User: The target is the Clp protease adaptor ClpS from Bacteroidota: MIFYNSIKDYENPKRQYEEEVLVLEDTDDVYKLIVHNDDVHTFDYVIDSLVEICKHTLEQAEQCTILIHYKGKCTVKTGSMELLKPMHEKLISRELTSEIV
The starting nanobody, numbered sequentially, is: EVQLVESGGGVVQPGGSLRLSCAASGFLFGAYALSWVRQAPGKGPEWVSWIFAVLGTTFYADSVKGRFTISRDNSKNTLYLQMNSLRPEDTALYYCARDGPMSGRRPLGYSSQGTLVTVSS

The two are predicted to dock like this:
């Protein structure tokens, strides 16, 4: 009885785990959370909000804040509506201008 | 307590140079964007330059681009402004601030008292 090819694929949990993670990420990544520039807030206010709400590192938050200032907007997170909606609502409660697209 | 103390102002002839320093204490210096602001006699405040903490990206008002250079030394908790090719319209009270405006609004938070720069012949 020769079964080594089929059994080997089923018995590799690292390969199966990596394939399952990739499939989940492909099916869930459909939306972008965008923050727009405004005339009200400072750099530190925006940076602190992105770190606290969107879980940015300081480097990510600073980079997005630079883009918002220079280009007028930045995509601050991508993902499912379930992920982005609470972030969007918190950004709005901080009077930042955000949208999900 | 947060403190920002500036120095280096003075009187200089047109075309001259000055270097301003701003010593900071009482906060994690390397975590904050920093800026230089000036206020000329009879005018409102003008943000002249910004420097970001992590990436070190710098920005300048159009009025000073090519002439002024902002820098920071995180090991000394000191912010600098090198001002070259000075003009009489650069005459102002210069101060440093923690934070900066997204669209040129006034700073919120901590700023220094200021050092006078006078450019005249």
């Amino acid at each position: 009885m020769i079964f080594y090819n089929s059994i080997k694929d089923y018995e590799n949990p690292k390969r199966q785990y990596e394939e399952e993670v990739l499939v989940l990420e492909d099916t869930d990544d459909v939306y972008k959370l965008i923050v727009h520039n405004d005339d009200v807030h400072t750099f530190d206010y925006v940076i602190d909000s992105l770190v606290e709400i969107c879980k940015h590192t300081l480097e990510q938050a600073e980079q997005c804040t630079i883009l918002i200032h220079y280009k007028g907007k930045c995509t601050v997170k991508t993902g499912s509506m379930e992920l982005l909606k609470p972030m969007h609502e918190k950004l709005i409660s901080r009077e930042l201008t955000s949208e999900i697209v | 307590e947060v403190q920002l103390v500036e120095s280096g102002g003075g009187v200089v002839q047109p075309g001259g140079s000055l270097r301003l320093s701003c010593a900071a204490s009482g906060f994690l210096f390397g975590a904050y964007a920093l800026s230089w602001v000036r206020q000329a006699p009879g005018k409102g405040p003008e943000w002249v330059s910004w420097i970001f903490a992590v990436l070190g990206t710098t920005f300048y008002a159009d009025s000073v681009k090519g002439r002024f250079t902002i820098s920071r030394d995180n090991s000394k908790n000191t912010l600098y402004l090198q001002m070259n090719s000075l003009r009489p319209e650069d005459t102002a009270l210069y101060y440093c601030a923690r934070d900066g405006p997204m669209s040129g609004r006034r700073p919120l938070g901590y700023s220094s008292q200021g050092t006078l720069v006078t450019v005249s012949s």

Reply: All structures and binding outcomes here are computed, not measured.

User: Is the binder mutation set Tyr32→His + Ala33→Thr + Met102→Leu a gain of affinity? The starting design has no reliable pose to give earlier contacts.

Reply: Yes, predicted affinity improves, and this becomes the baseline. His32 and Thr33 hydrogen-bond to target Asp44. Leu102 nestles among target Asn37, Phe43, Val46 and Ile68, its backbone bonding to His41 and His69. Polar anchoring beside a filled hydrophobic pocket probably helps, though no mutation earns individual credit.

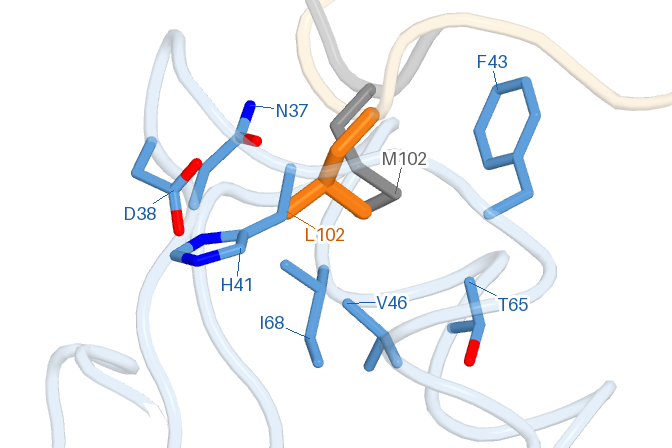
Met102→Leu near target Phe43, Val46 and Ile68, with the old side chain gray, the new orange and target residues blue. These views use one predicted model apiece and draw its polar contacts as dashes; only those that persist from model to model count as bonds in the text.

User: Does His32→Lys + Pro101→Met + Ser103→His weaken or strengthen the association? His32 bonds to target Asp44 and Ser103 to target Asp39, while Pro101 only grazes the surface.

Reply: It is predicted to weaken it. Lys32 loses its bond, Met101 meets target Thr42, and His103 bonds to target Asn37. Binder Leu102 loses target His41 and Ile68, suggesting that bulkier neighbors displace it.

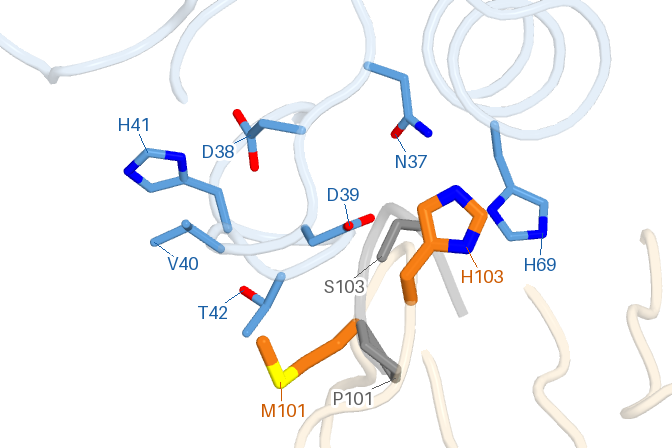
Ser103→His and Pro101→Met near target Asn37, Asp39 and Thr42.

User: Does Thr33→Pro + Gly104→Leu + Arg105→Phe tend to improve or spoil binding? The old residues respectively engage target Phe43 and Asp44, brush His69, and form a salt bridge with Asp39.

Reply: It spoils predicted binding badly, leaving no reliable pose. Removing polar partners for both target aspartates may be responsible.

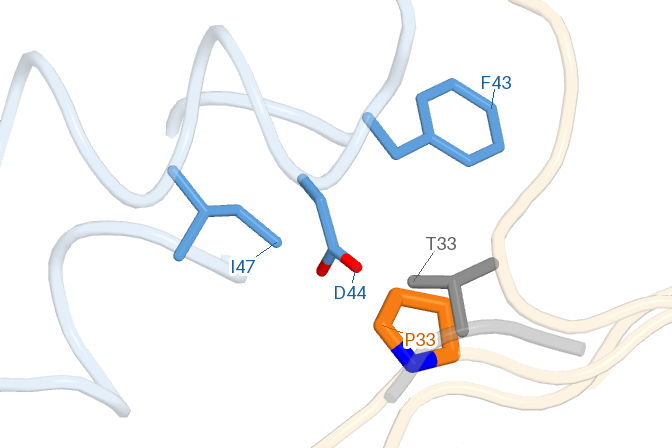
Thr33→Pro near target Phe43, Asp44 and Ile47.

User: Does His32→Tyr + Leu55→Lys + Leu102→Met gain affinity? His32 bonds to target Asp44, Leu55 lies against target Glu62 and Gln63, and Leu102 fills the pocket.

Reply: No, predicted affinity falls sharply. No dependable pose emerges, so contacts cannot separate the two reversions from the new lysine.

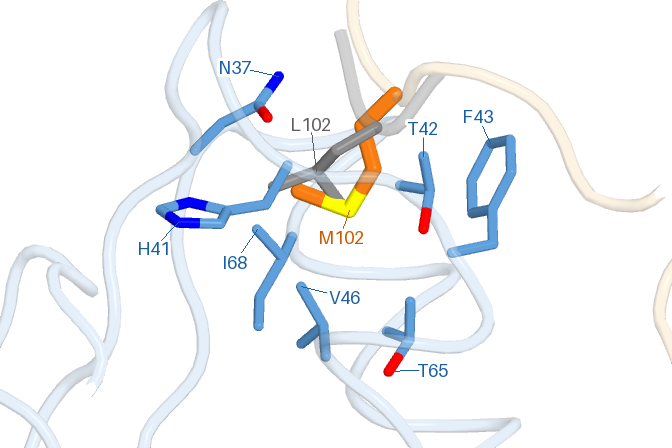
Leu102→Met near target Phe43, Val46 and Ile68.

User: Does Pro101→Ser + Leu102→Met weaken or strengthen the association? Beside the pocket leucine, Pro101 skims target His41, Thr42 and Phe43.

Reply: Neither, by prediction, so the baseline stays. Ser101 remains peripheral, while Met102 keeps leucine's contacts and adds target Asp38. The pocket apparently accepts either flexible hydrophobic side chain.

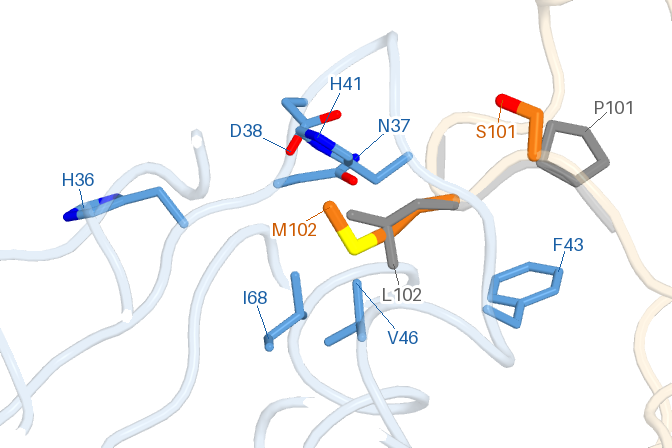
Leu102→Met and Pro101→Ser near target Asp38, His41 and Phe43.

User: Would Gly100→Val + Leu102→Trp + Arg105→Lys improve or spoil binding? Gly100 shares a backbone hydrogen bond with target Phe43, Leu102 occupies the pocket, and Arg105 pairs with target Asp39.

Reply: It tends to spoil modelled binding. Val100 rests against target Phe43, but Trp102 misses target Val46 and Ile68, and Lys105 has no lasting partner. Tryptophan is probably too bulky to enter the pocket.

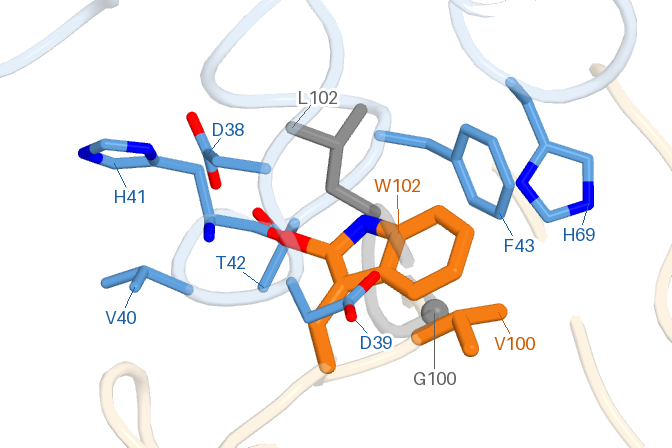
Leu102→Trp and Gly100→Val near target His41, Phe43 and His69, with the old binder overlaid on the new pose.

User: Is Phe29→Glu + Thr33→Ala + Leu102→Met a gain-of-affinity candidate? Phe29 has no stable contact, Thr33 bonds to target Asp44, and Leu102 sits in the pocket.

Reply: No, it reduces predicted affinity. Glu29 finds no partner, and Met102 stays at the pocket. Ala33 touches target Phe43 but loses the bonds to Asp44, making the missing hydroxyl a plausible cause.

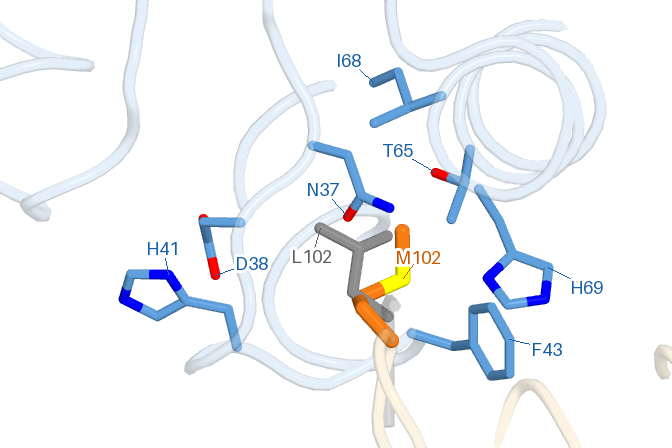
Leu102→Met near target Phe43, Thr65 and Ile68.

User: Does Leu28→Thr + Gly100→Val weaken or strengthen the association? Leu28 has no regular partner, and Gly100 offers only its backbone bond to target Phe43.

Reply: It greatly strengthens the predicted association and becomes the baseline. Val100 keeps that bond and adds packing against Phe43, while Thr28 stays unengaged. Some contacts are lost, including binder His32's bond, but binder Trp50, Val54 and Thr57 gain target Tyr70, Leu58 and Glu62, respectively. Valine plausibly helps by covering the aromatic ring, a benefit its companion mutations may have masked earlier, though it is never tested alone.

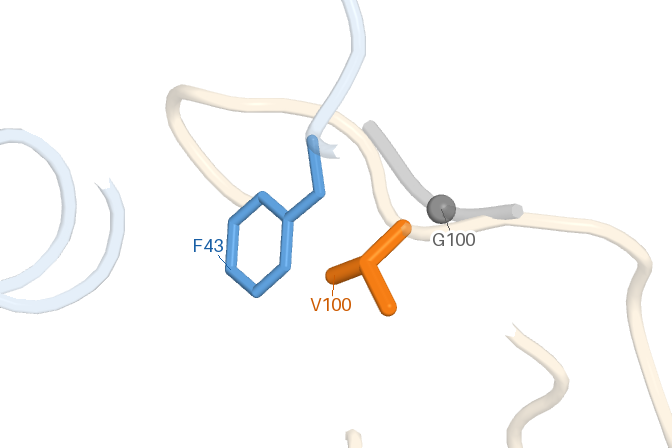
Gly100→Val beside target Phe43.

User: Could you tell me whether Phe59→Met + Asp99→Asn improves or spoils binding? Phe59 contacts target Ile66 and Tyr70; Asp99 hydrogen-bonds to target Thr42 and the backbone of Phe43 and Asp44.

Reply: It is expected to spoil it severely. Met59 trades target Ile66 for His69, and Asn99 merely brushes target Thr42. Aspartate probably suits the exposed backbone amides at the start of this helix, despite the nearby negative charge of target Asp44.

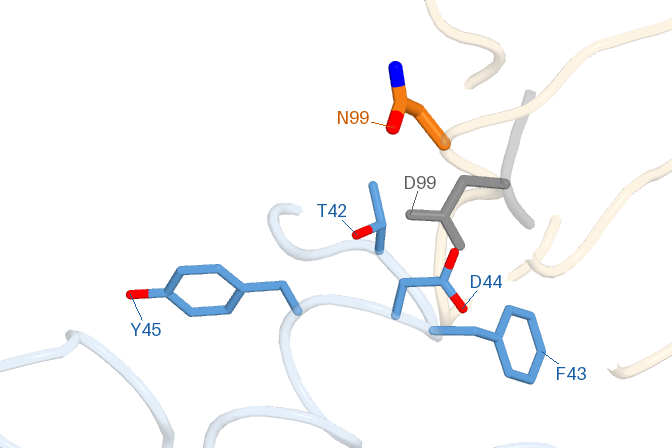
Asp99→Asn near target Thr42, Phe43 and Asp44.

User: Does Phe52→Pro + Thr57→Pro + Arg106→Tyr raise affinity? Phe52 covers target Phe43, Ile47, Glu62 and Ile66, Thr57 bonds to target Glu62, and Arg106 grazes target Asp39.

Reply: No, computed affinity drops steeply. Both prolines scarcely reach the target. Tyr106 bonds to the backbone of target Asp39, apparently too little to replace the broad aromatic contact.

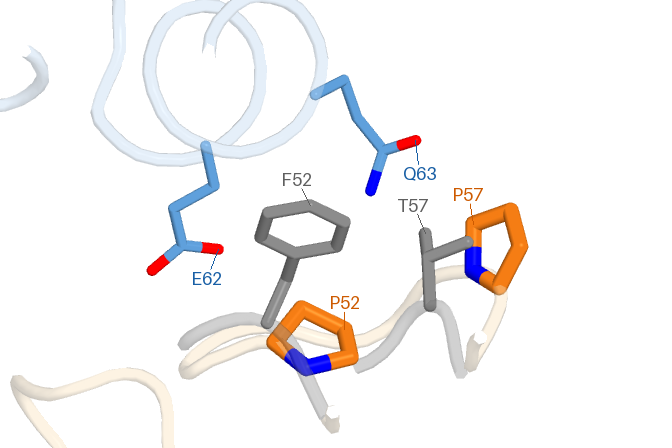
Phe52→Pro and Thr57→Pro near target Glu62 and Gln63, with the old binder overlaid on the new pose.

User: Does Leu102→Val + Arg106→Gln weaken or strengthen the association? Leu102 reaches target Asn37, Phe43, Val46 and Ile68; Arg106 hardly meets target Asp39.

Reply: It weakens it greatly in the prediction. Gln106 bonds to target Asp39's backbone, and Val102 keeps its backbone bonds but loses target Asn37 and Val46. Valine seems too short for this pocket.

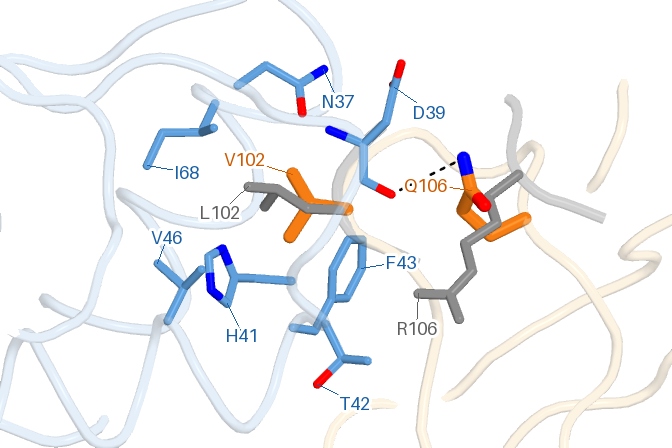
Leu102→Val and Arg106→Gln near target Asp39, Phe43 and Val46.

User: Would Trp50→Met + Asp99→His + Leu102→Asn improve or spoil binding? Trp50 touches target Phe43 and Tyr70, Asp99 caps the target helix, and Leu102 fills the pocket.

Reply: Predicted binding suffers heavily, with no credible pose. Three anchors change together, and burying a polar amide in the hydrophobic pocket is probably costly.

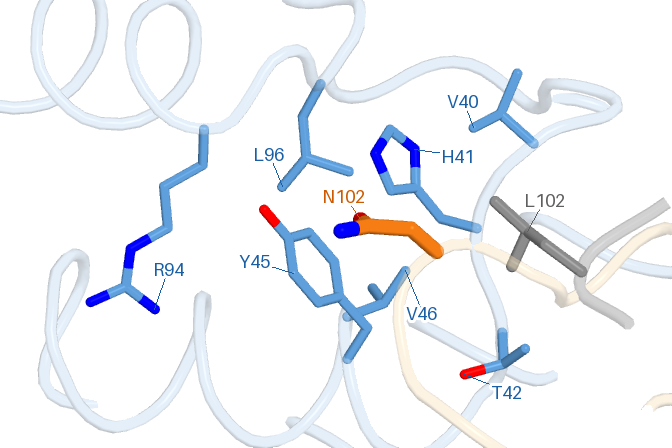
Leu102→Asn near target His41, Tyr45 and Val46, with the variant overlaid on the earlier pose.

User: Is Leu55→Val + Leu102→Thr a gain of affinity? Leu55 lies along target Leu58, Glu59 and Glu62, and Leu102 holds the pocket.

Reply: No, predicted affinity is much lower. Val55 retains only target Glu62, and Thr102 just skims target Val40, His41 and Thr42. Threonine is likely too small and polar to anchor there.

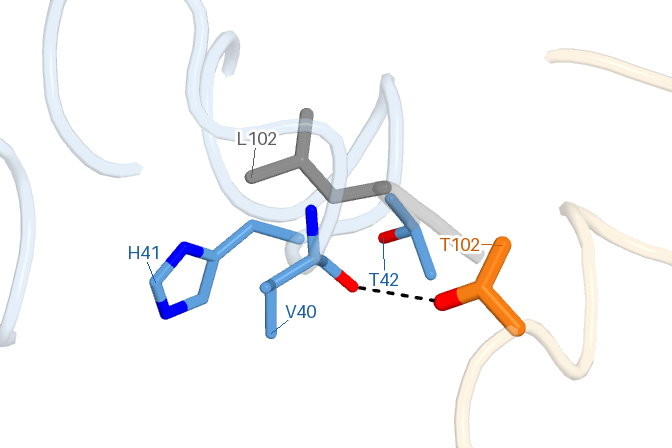
Leu102→Thr near target Val40, His41 and Thr42, with the old binder overlaid on the new pose.

User: Does Pro101→His + Ser103→Leu weaken or strengthen the association? Pro101 makes glancing contacts, while Ser103 hydrogen-bonds to target Asn37, Asp38 and Asp39.

Reply: The modelled association is far weaker. His101 stays peripheral, and Leu103 touches the same three residues without hydrogen bonds. This acidic loop seems to prefer a small polar partner.

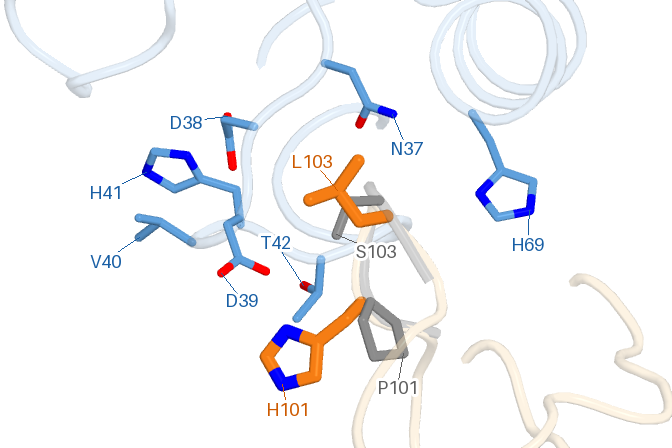
Ser103→Leu and Pro101→His near target Asn37, Asp38 and Asp39.

User: Does Val54→Trp + Thr57→Tyr + Arg106→Tyr tend to improve or spoil binding? The old residues respectively touch target Leu58, bond to Glu62 and graze Asp39.

Reply: It badly spoils predicted binding. Trp54 spreads over target Leu58, Glu59 and Glu62, Tyr57 bonds to target Gln63, and Tyr106 is unengaged. However, binder Trp50, Phe52 and Leu102 lose target Tyr70, Ile47 and Phe43, respectively, so the added bulk may disturb the central packing.

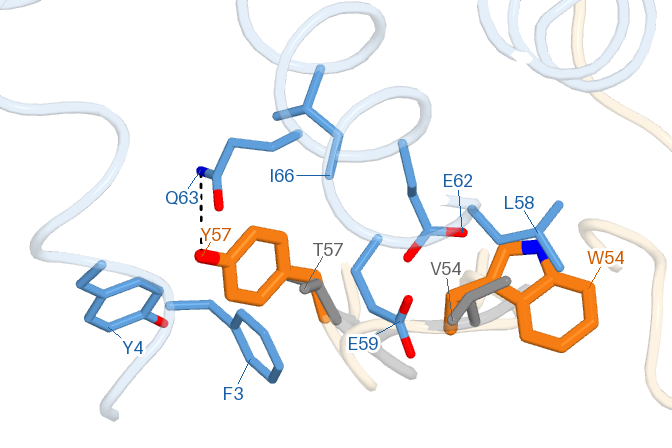
Val54→Trp and Thr57→Tyr near target Leu58, Glu62 and Gln63, with the old binder overlaid on the new pose.

User: Does Ala31→Asp + Leu102→Pro gain affinity? Ala31 brushes target Asp44; Leu102 combines pocket packing with backbone bonds to target His41 and His69.

Reply: No, expected affinity falls sharply. Asp31 remains marginal, while Pro102 loses both bonds and target Val46 and Ile68. Proline's short ring and missing amide hydrogen probably contribute.

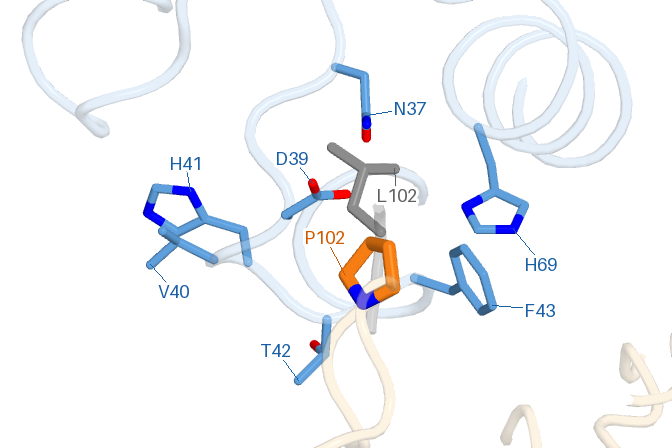
Leu102→Pro near target Asp39, Phe43 and His69.

User: Does Phe29→Val + Leu34→Met + Arg105→Lys weaken or strengthen the association? Only Arg105 has a steady contact, its salt bridge with target Asp39.

Reply: It strengthens the predicted association and becomes the baseline. Val29 and Met34 make no lasting contact, and Lys105 only grazes target Asp39, so the contacts do not explain the gain.

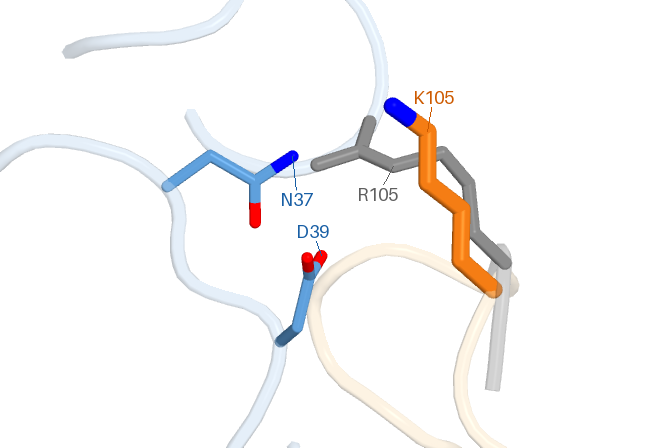
Arg105→Lys near target Asn37 and Asp39.

User: Which candidate is best overall?

Reply: That baseline, predicted to bind far better than the start, carries Leu28→Thr + Phe29→Val + Tyr32→His + Ala33→Thr + Leu34→Met + Gly100→Val + Met102→Leu + Arg105→Lys: EVQLVESGGGVVQPGGSLRLSCAASGFTVGAHTMSWVRQAPGKGPEWVSWIFAVLGTTFYADSVKGRFTISRDNSKNTLYLQMNSLRPEDTALYYCARDVPLSGKRPLGYSSQGTLVTVSS

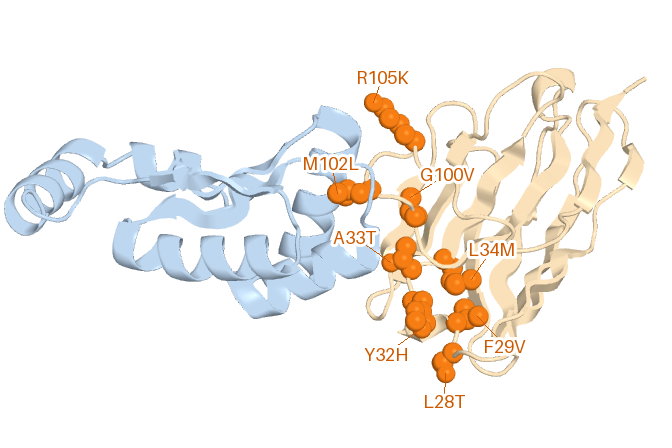
The final complex, with the target pale blue, the binder pale orange and side chains changed from the start as orange spheres.

User: What does this target want from a binder?

Reply: The predictions favor leucine or methionine at binder position 102, filling the pocket lined by target Phe43, Val46 and Ile68. Around it, they favor binder Val100 against target Phe43, and binder aromatics Trp50, Phe52 and Phe59 across target Phe43, Ile47, Ile66 and Tyr70.

Small polar binder residues complete the interface: Asp99 at the helix start, Thr33 for target Asp44, Ser103 for target Asp39 and Thr57 for target Glu62.

Candidates fare worse with short, polar or oversized residues at binder position 102, bulk at 54, 57 or 103, proline at contact positions, or a replacement for Asp99. Because the mutations come in groups, each individual preference remains an inference.